Mutations in a nanobody designed against a Gimesia zinc-finger protein

The target was a transcription factor zinc-finger domain-containing protein from Gimesia, possibly a single domain of it. The site consisted mostly of loops, including a cysteine-rich region, with some strand and helix.

Target sequence: MFYYIEELCPICRTGLIGFRMCSDNKTIALLCDECGSVWLNFEEISVESALFPESPEYYVEQLQSSLALSTGAKWATKDEIDTAGFTNLIAGESDSISD

Starting nanobody sequence: QVQLVESGGGSVQAGGSLRLSCAASGNTSRIFRMGWFRQAPGKEREGVAALWVVPGITYYADSVKGRFTVSLDNAKNTVYLQMNSLKPEDTALYYCAAKVPGRGFDFDIFGRYDYWGQGTQVTVSA

Numbering is sequential along each chain, with no antibody scheme applied. All structures and binding effects were computed, and none was tested by experiment.

In the starting model, the nanobody's CDR1 lay against target Cys12, Arg13 and Cys35, and CDR2 against target Val47, Phe52 and Glu54. CDR3 ran along target Asp33 to Gly36 and reached target Leu31, Ser55, Tyr58, Leu67 and Ala68. Each mutant was made from, and compared with, the current lead, initially this starting nanobody.

1. Valine in place of Pro55 (CDR2), with valine in place of Gly104 and glutamate in place of Phe107 (CDR3), made the modelled interaction much weaker. Pro55 had rested on target Val47 and Phe52, and Phe107 on target Leu31, Tyr58, Leu67 and Ala68. A charge would probably suit the latter patch poorly, but the mutant could not be placed reliably and no mutation was isolated.

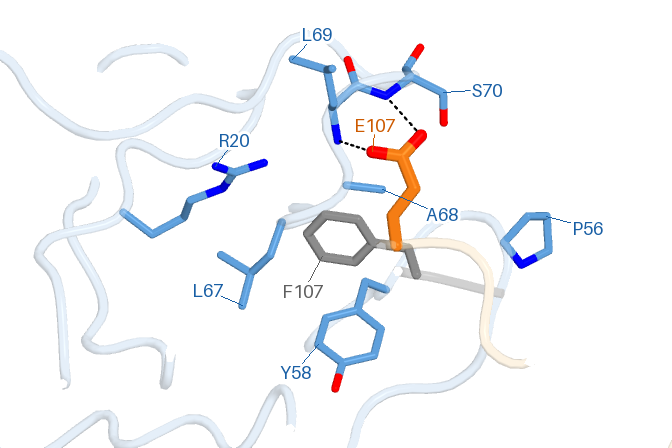
Glutamate in place of Phe107 near target Tyr58, Leu67 and Ala68, with the old side chain gray, the new one orange and target residues blue. In every panel, a dashed line is a polar contact in that particular model; the text follows the consensus of the predictions, so the two can differ.

2. With arginine in place of Phe32 (CDR1) and proline in place of Ile109 (CDR3), the modelled interaction weakened, and its geometry was uncertain. Phe32 had covered target Cys12 and Cys35, while the Ile109 backbone had hydrogen-bonded to target Ser55. Arginine is far more polar than phenylalanine, and proline lacks an amide hydrogen, so either could have contributed.

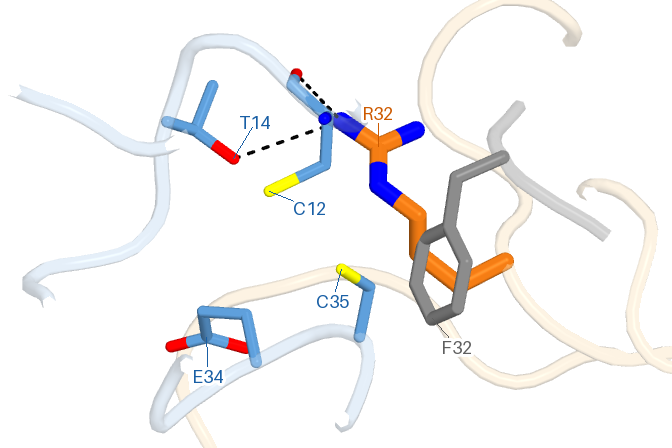
Arginine in place of Phe32, with target Cys12 and Cys35.

3. Alanine in place of Lys99 (CDR3) strengthened the modelled interaction greatly. Neither side chain made lasting contact with the target, but the backbone of nanobody Gly104 gained a hydrogen bond to target Glu34. A smaller residue at the loop's base may have let CDR3 settle more favorably. This mutant became the current lead.

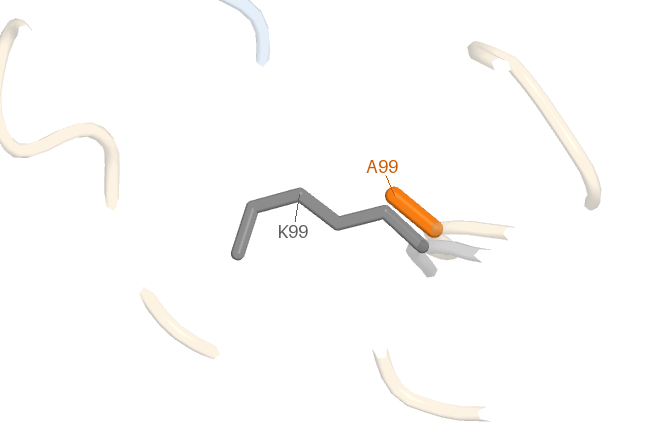
Alanine in place of Lys99, with no target residue close enough to be drawn.

4. Lysine in place of Arg103, asparagine in place of Phe105 and threonine in place of Ile109, all in CDR3, gave a far weaker modelled interaction. No dependable arrangement emerged. Arg103 had bonded to target Glu34 through its backbone, Phe105 had lain across target Glu34, Cys35, Gly36 and Tyr58, and Ile109 against target Glu54 and Ser55. Shrinking both nonpolar side chains into polar ones plausibly cost packing.

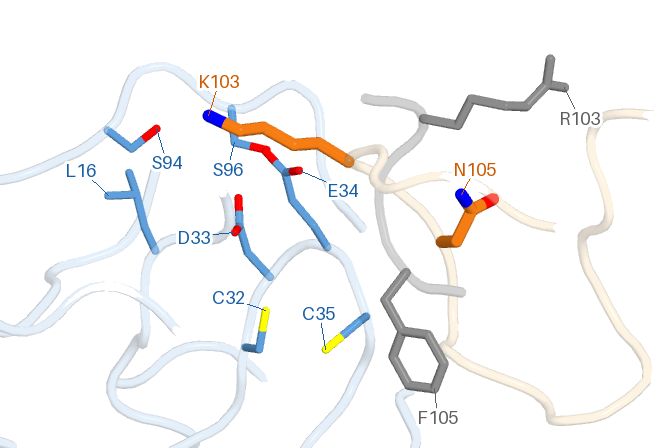
Asparagine in place of Phe105 and lysine in place of Arg103, with target Cys32 to Cys35.

5. The pairing of valine in place of Gly102 and serine in place of Gly104 left the modelled interaction much weaker. Both CDR3 glycines had formed backbone hydrogen bonds to target Glu34, whereas the mutant had no well-defined position. Glycine permits tight turns and close approach, which added side chains may have obstructed.

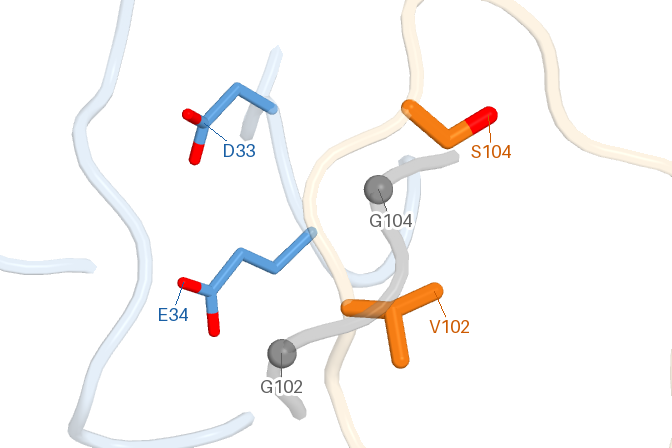
Valine in place of Gly102 and serine in place of Gly104, with target Asp33 and Glu34.

6. Leucine in place of Phe32 (CDR1) and proline in place of Ile57 (CDR2) sharply weakened the modelled interaction. Leucine still met target Cys12 and Cys35, and proline still met target Phe52. However, nanobody Val54 lost target Val47, and nanobody Pro101 lost target Thr14, suggesting a subtle shift in how the loops sat.

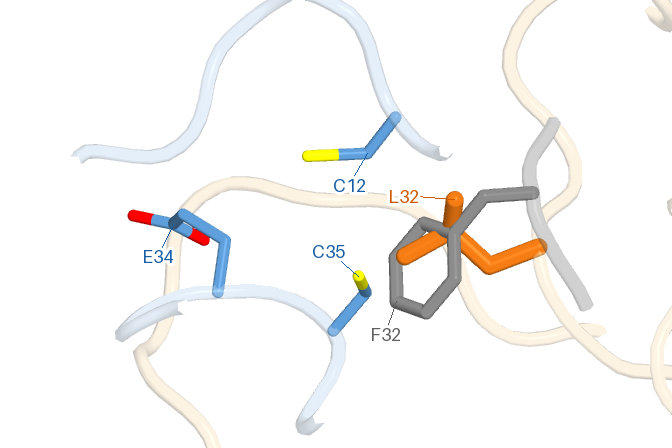
Leucine in place of Phe32, with target Cys12, Glu34 and Cys35.

7. With leucine in place of Asp108 (CDR3), the modelled interaction became much weaker and the complex was poorly defined. The aspartate had only grazed target Ser55, so its contacts did not explain the result. It may have helped shape the loop between nanobody Phe107 and Ile109.

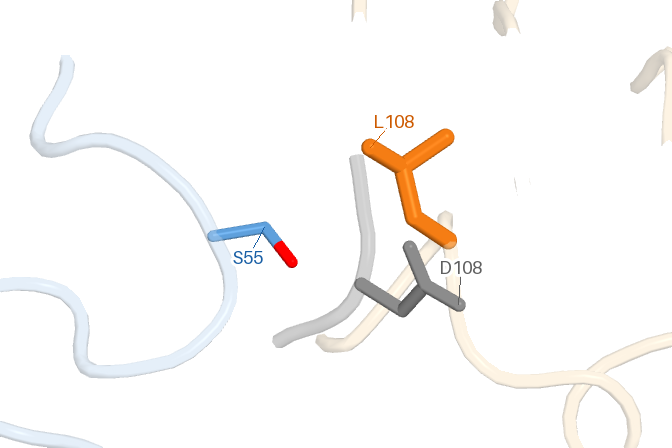
Leucine in place of Asp108, with target Ser55.

8. Tyrosine in place of Ser29 (CDR1) and tyrosine in place of Phe107 (CDR3) produced a much weaker modelled interaction. Position 29 had no persistent contact in either model. Tyr107 formed hydrogen bonds to target Arg20 and Asp99 and stayed against target Tyr58 and Ala68, but no longer packed with target Arg20, Leu31 or Leu67. Nanobody Pro101 and Ile109 also lost packing. The hydroxyl may have drawn the ring away from its nonpolar neighbors.

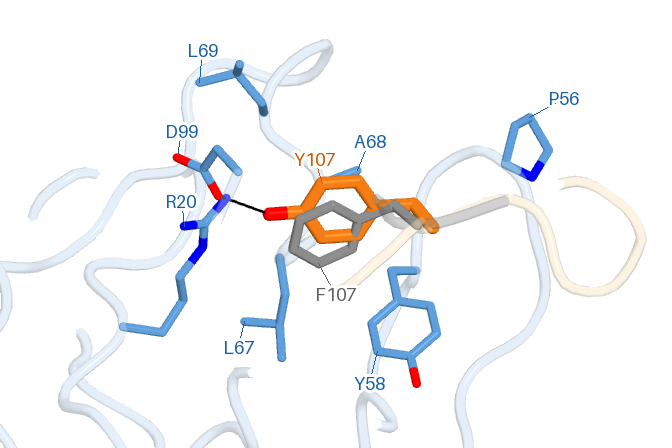
Tyrosine in place of Phe107, with target Arg20, Tyr58, Leu67, Ala68 and Asp99.

9. Isoleucine in place of Tyr59 (CDR2) weakened the modelled interaction. Tyrosine had leaned on target Glu54 and hydrogen-bonded to the backbone of target Ser55. Isoleucine kept neither contact, presumably because it is shorter and lacks a hydroxyl, and nanobody Ile109 stopped packing against target Ser55.

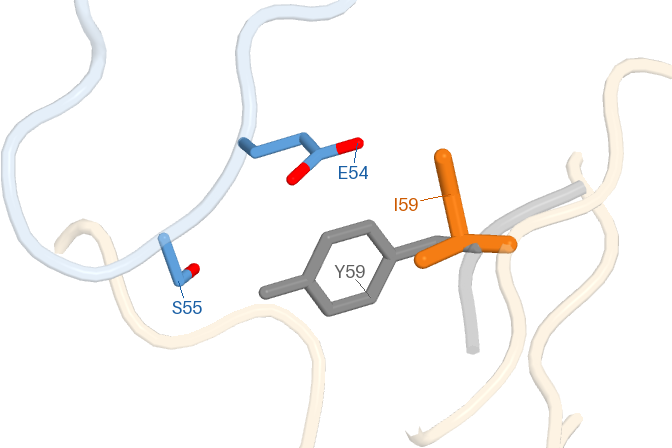
Isoleucine in place of Tyr59, with target Glu54 and Ser55.

10. Leucine in place of Pro55 and lysine in place of Tyr59 (CDR2), with isoleucine in place of Phe105 (CDR3), left a far weaker modelled interaction and no credible placement. The original rings had contacted target Val47 and Phe52, target Glu54, and target Glu34 to Gly36, respectively. Lysine might have complemented the glutamate, but any benefit could not be separated from the other changes.

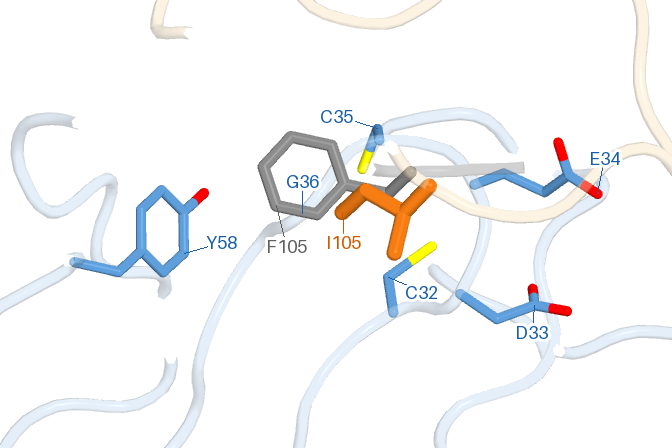
Isoleucine in place of Phe105, with target Cys32 to Gly36 and Tyr58.

11. Given phenylalanine in place of Trp52 (CDR2) and serine in place of Gly104 (CDR3), the modelled interaction weakened considerably. The smaller ring still met target Phe52, but Ser104 only brushed target Asp33 and Glu34, without glycine's hydrogen bond. Nanobody Pro101 and Arg103 also lost their contacts with target Glu34. As in mutant 5, serine may have disturbed this turn, although it was never tested alone.

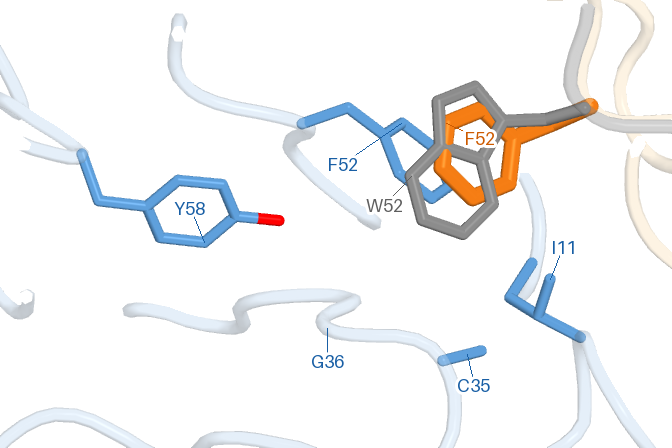
Phenylalanine in place of Trp52, with target Ile11, Cys35 and Phe52.

12. Leucine in place of Trp52 (CDR2), with glutamate in place of Phe107 and leucine in place of Ile109 (CDR3), made the modelled interaction far weaker. The resulting contacts were too uncertain to interpret. Removing the rings that had met target Phe52 and the patch around target Leu67 probably sacrificed considerable nonpolar surface.

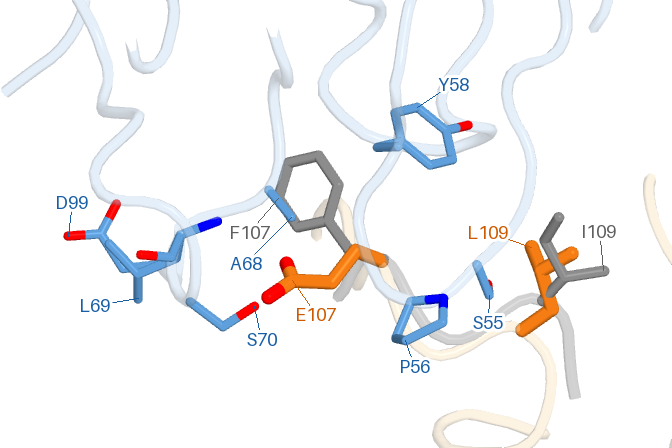
Glutamate in place of Phe107 and leucine in place of Ile109, with target Ser55, Tyr58 and Ala68.

13. With serine in place of Arg30 (CDR1), isoleucine in place of Val54 (CDR2) and asparagine in place of Arg112 (CDR3), the modelled interaction grew stronger. Positions 30 and 112 made no consistent contact before or after. Ile54 kept valine's contact with target Val47 and also reached target Ile11, while nanobody Trp52 gained a hydrogen bond to the backbone of target Cys35. The extra carbon may have filled nonpolar space, though removing the arginines could also have helped. All three mutations passed into the current lead.

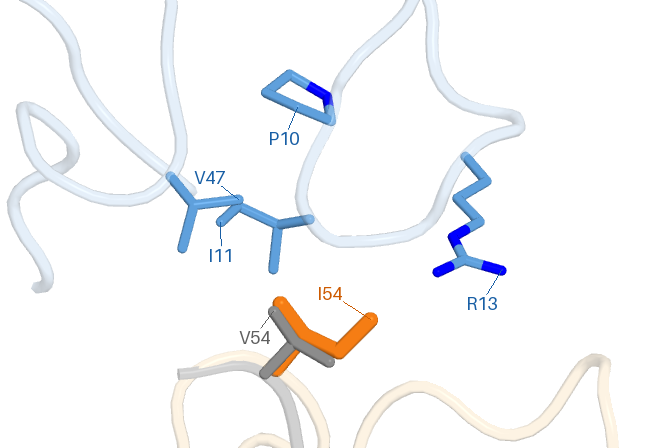
Isoleucine in place of Val54, with target Ile11 and Val47.

14. Valine in place of Ile54 (CDR2) and leucine in place of Phe105 (CDR3) gave a weaker modelled interaction. The reversion lost target Ile11, and the bond from nanobody Trp52 to target Cys35 disappeared. Leu105 kept the backbone hydrogen bond to target Asp33 and gained packing on target Leu31 and Asp33, but missed target Cys35 and Tyr58. Reduced reach at either position could explain the decline.

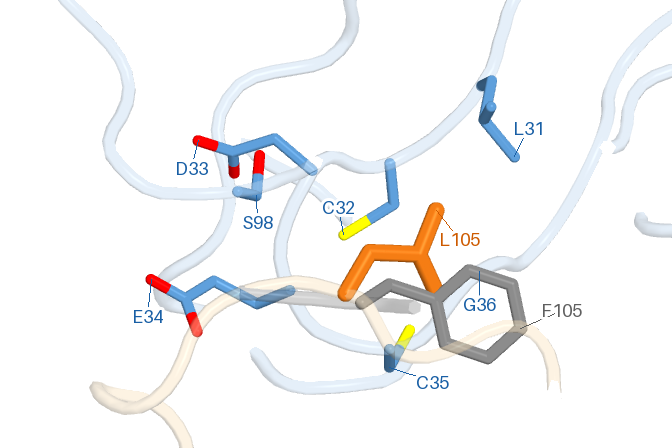
Leucine in place of Phe105, with target Leu31 to Gly36.

15. Arginine in place of Ile57 (CDR2) and serine in place of Asp114 (CDR3) strengthened the modelled interaction. Arginine, like isoleucine, lay against target Phe52, and position 114 still had no stable contact. The contacts thus offered no clear explanation, although arginine can stack on aromatic rings and both changes added net positive charge, which might suit this acidic target. The mutant became the current lead.

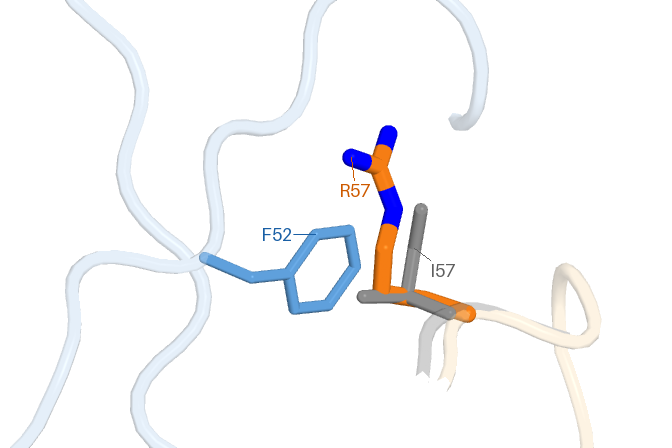
Arginine in place of Ile57, with target Phe52.

16. Threonine in place of Pro55 (CDR2), with histidine in place of Phe107 and alanine in place of Asp108 (CDR3), greatly weakened the modelled interaction. The nanobody adopted another orientation. Position 55 moved from target Val47 and Phe52 to target Trp75, His107 only skimmed target Cys12 and Thr14, and Ala108 had no regular partner. Together, the changes apparently removed what had held the earlier orientation.

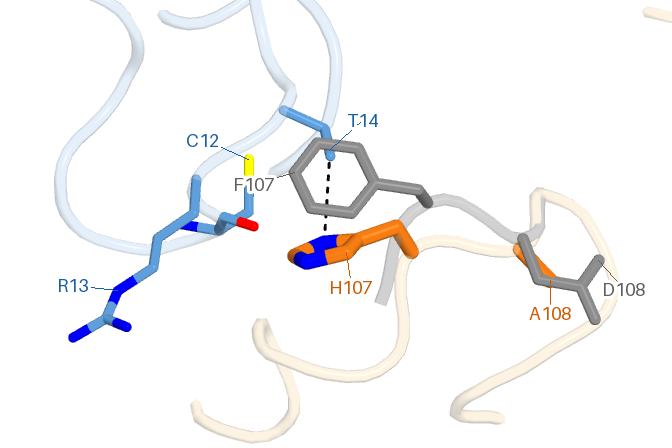
Histidine in place of Phe107 and alanine in place of Asp108, with target Cys12, Arg13 and Thr14, after superposing the earlier nanobody on the mutant.

17. With tyrosine in place of Phe105 (CDR3), the modelled interaction was much weaker, and no convincing complex formed. Phenylalanine had fitted against target Glu34, Cys35, Gly36 and Tyr58. Since the sole difference was a hydroxyl, this spot probably lacked room or a hydrogen-bonding partner for it.

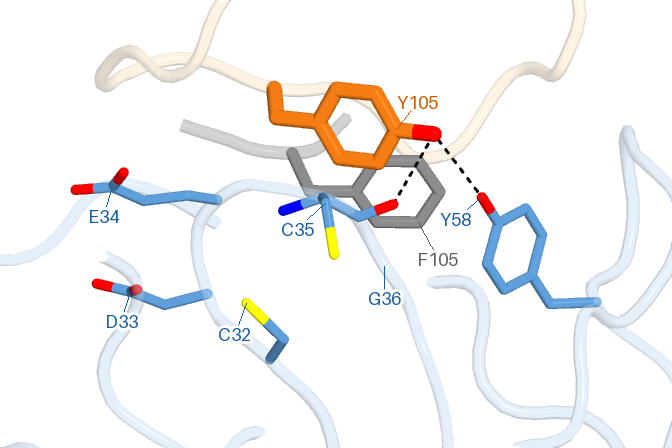
Tyrosine in place of Phe105, with target Cys32 to Gly36 and Tyr58.

18. Tryptophan in place of Ile54 (CDR2) and glutamine in place of Phe105 (CDR3) yielded a far weaker modelled interaction, with the nanobody's position unresolved. Tryptophan may have been too bulky for the space by target Ile11 and Val47, and glutamine too polar to replace the ring against target Cys35 and Tyr58.

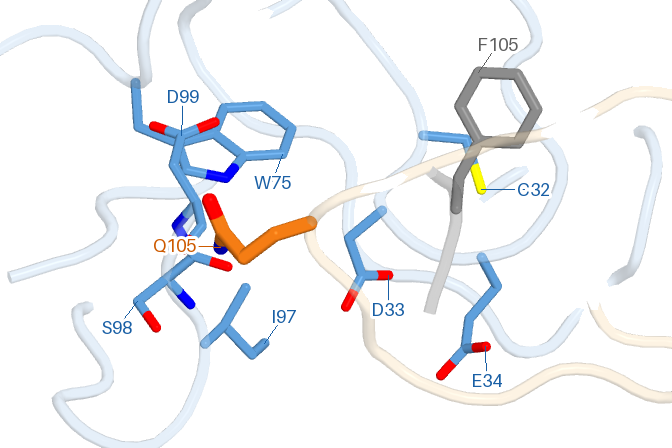
Glutamine in place of Phe105, with target Cys32, Asp33 and Glu34, after superposing the mutant on the earlier design.

The best design was mutant 15, carrying Ser30, Ile54, Arg57, Ala99, Asn112 and Ser114. Its interface was predicted with confidence, and its modelled interaction was much stronger than the starting nanobody's.

Final nanobody sequence: QVQLVESGGGSVQAGGSLRLSCAASGNTSSIFRMGWFRQAPGKEREGVAALWVIPGRTYYADSVKGRFTVSLDNAKNTVYLQMNSLKPEDTALYYCAAAVPGRGFDFDIFGNYSYWGQGTQVTVSA

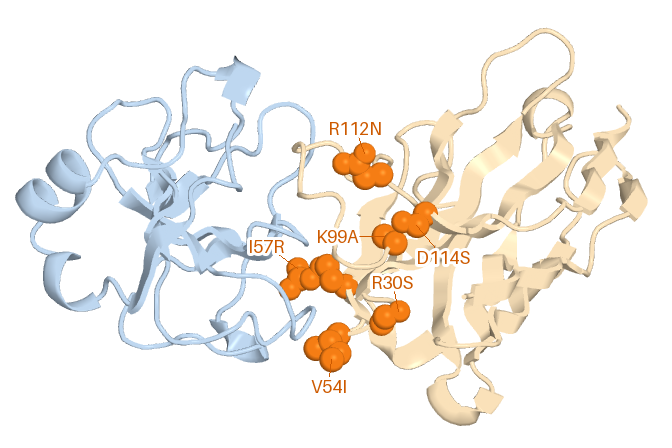
The final complex, with the target pale blue, the nanobody pale orange and side chains that differ from the start as orange spheres.

The predictions favored a CDR3 with Gly102 and Gly104 bonding through their backbones to target Glu34, phenylalanine at 105 against target Cys35 and Tyr58, and phenylalanine at 107 against target Leu31, Leu67 and Ala68. Ile109 supplied a backbone bond to target Ser55, and the loop fared better with a small alanine at 99 and with Asp108 retained. In CDR2, they favored Trp52, Pro55 and Arg57 around target Phe52, a medium-sized nonpolar residue at 54 by target Ile11 and Val47, and Tyr59 against target Glu54. In CDR1, Phe32 covered target Cys12 and Cys35.

The predictions disfavored polar or smaller replacements for the CDR3 phenylalanines, side chains at the two glycines, and proline at 57 or 109. Most of these were tested only in combination. The clearest individual changes to avoid were tyrosine at 105, leucine at 108 and isoleucine at 59.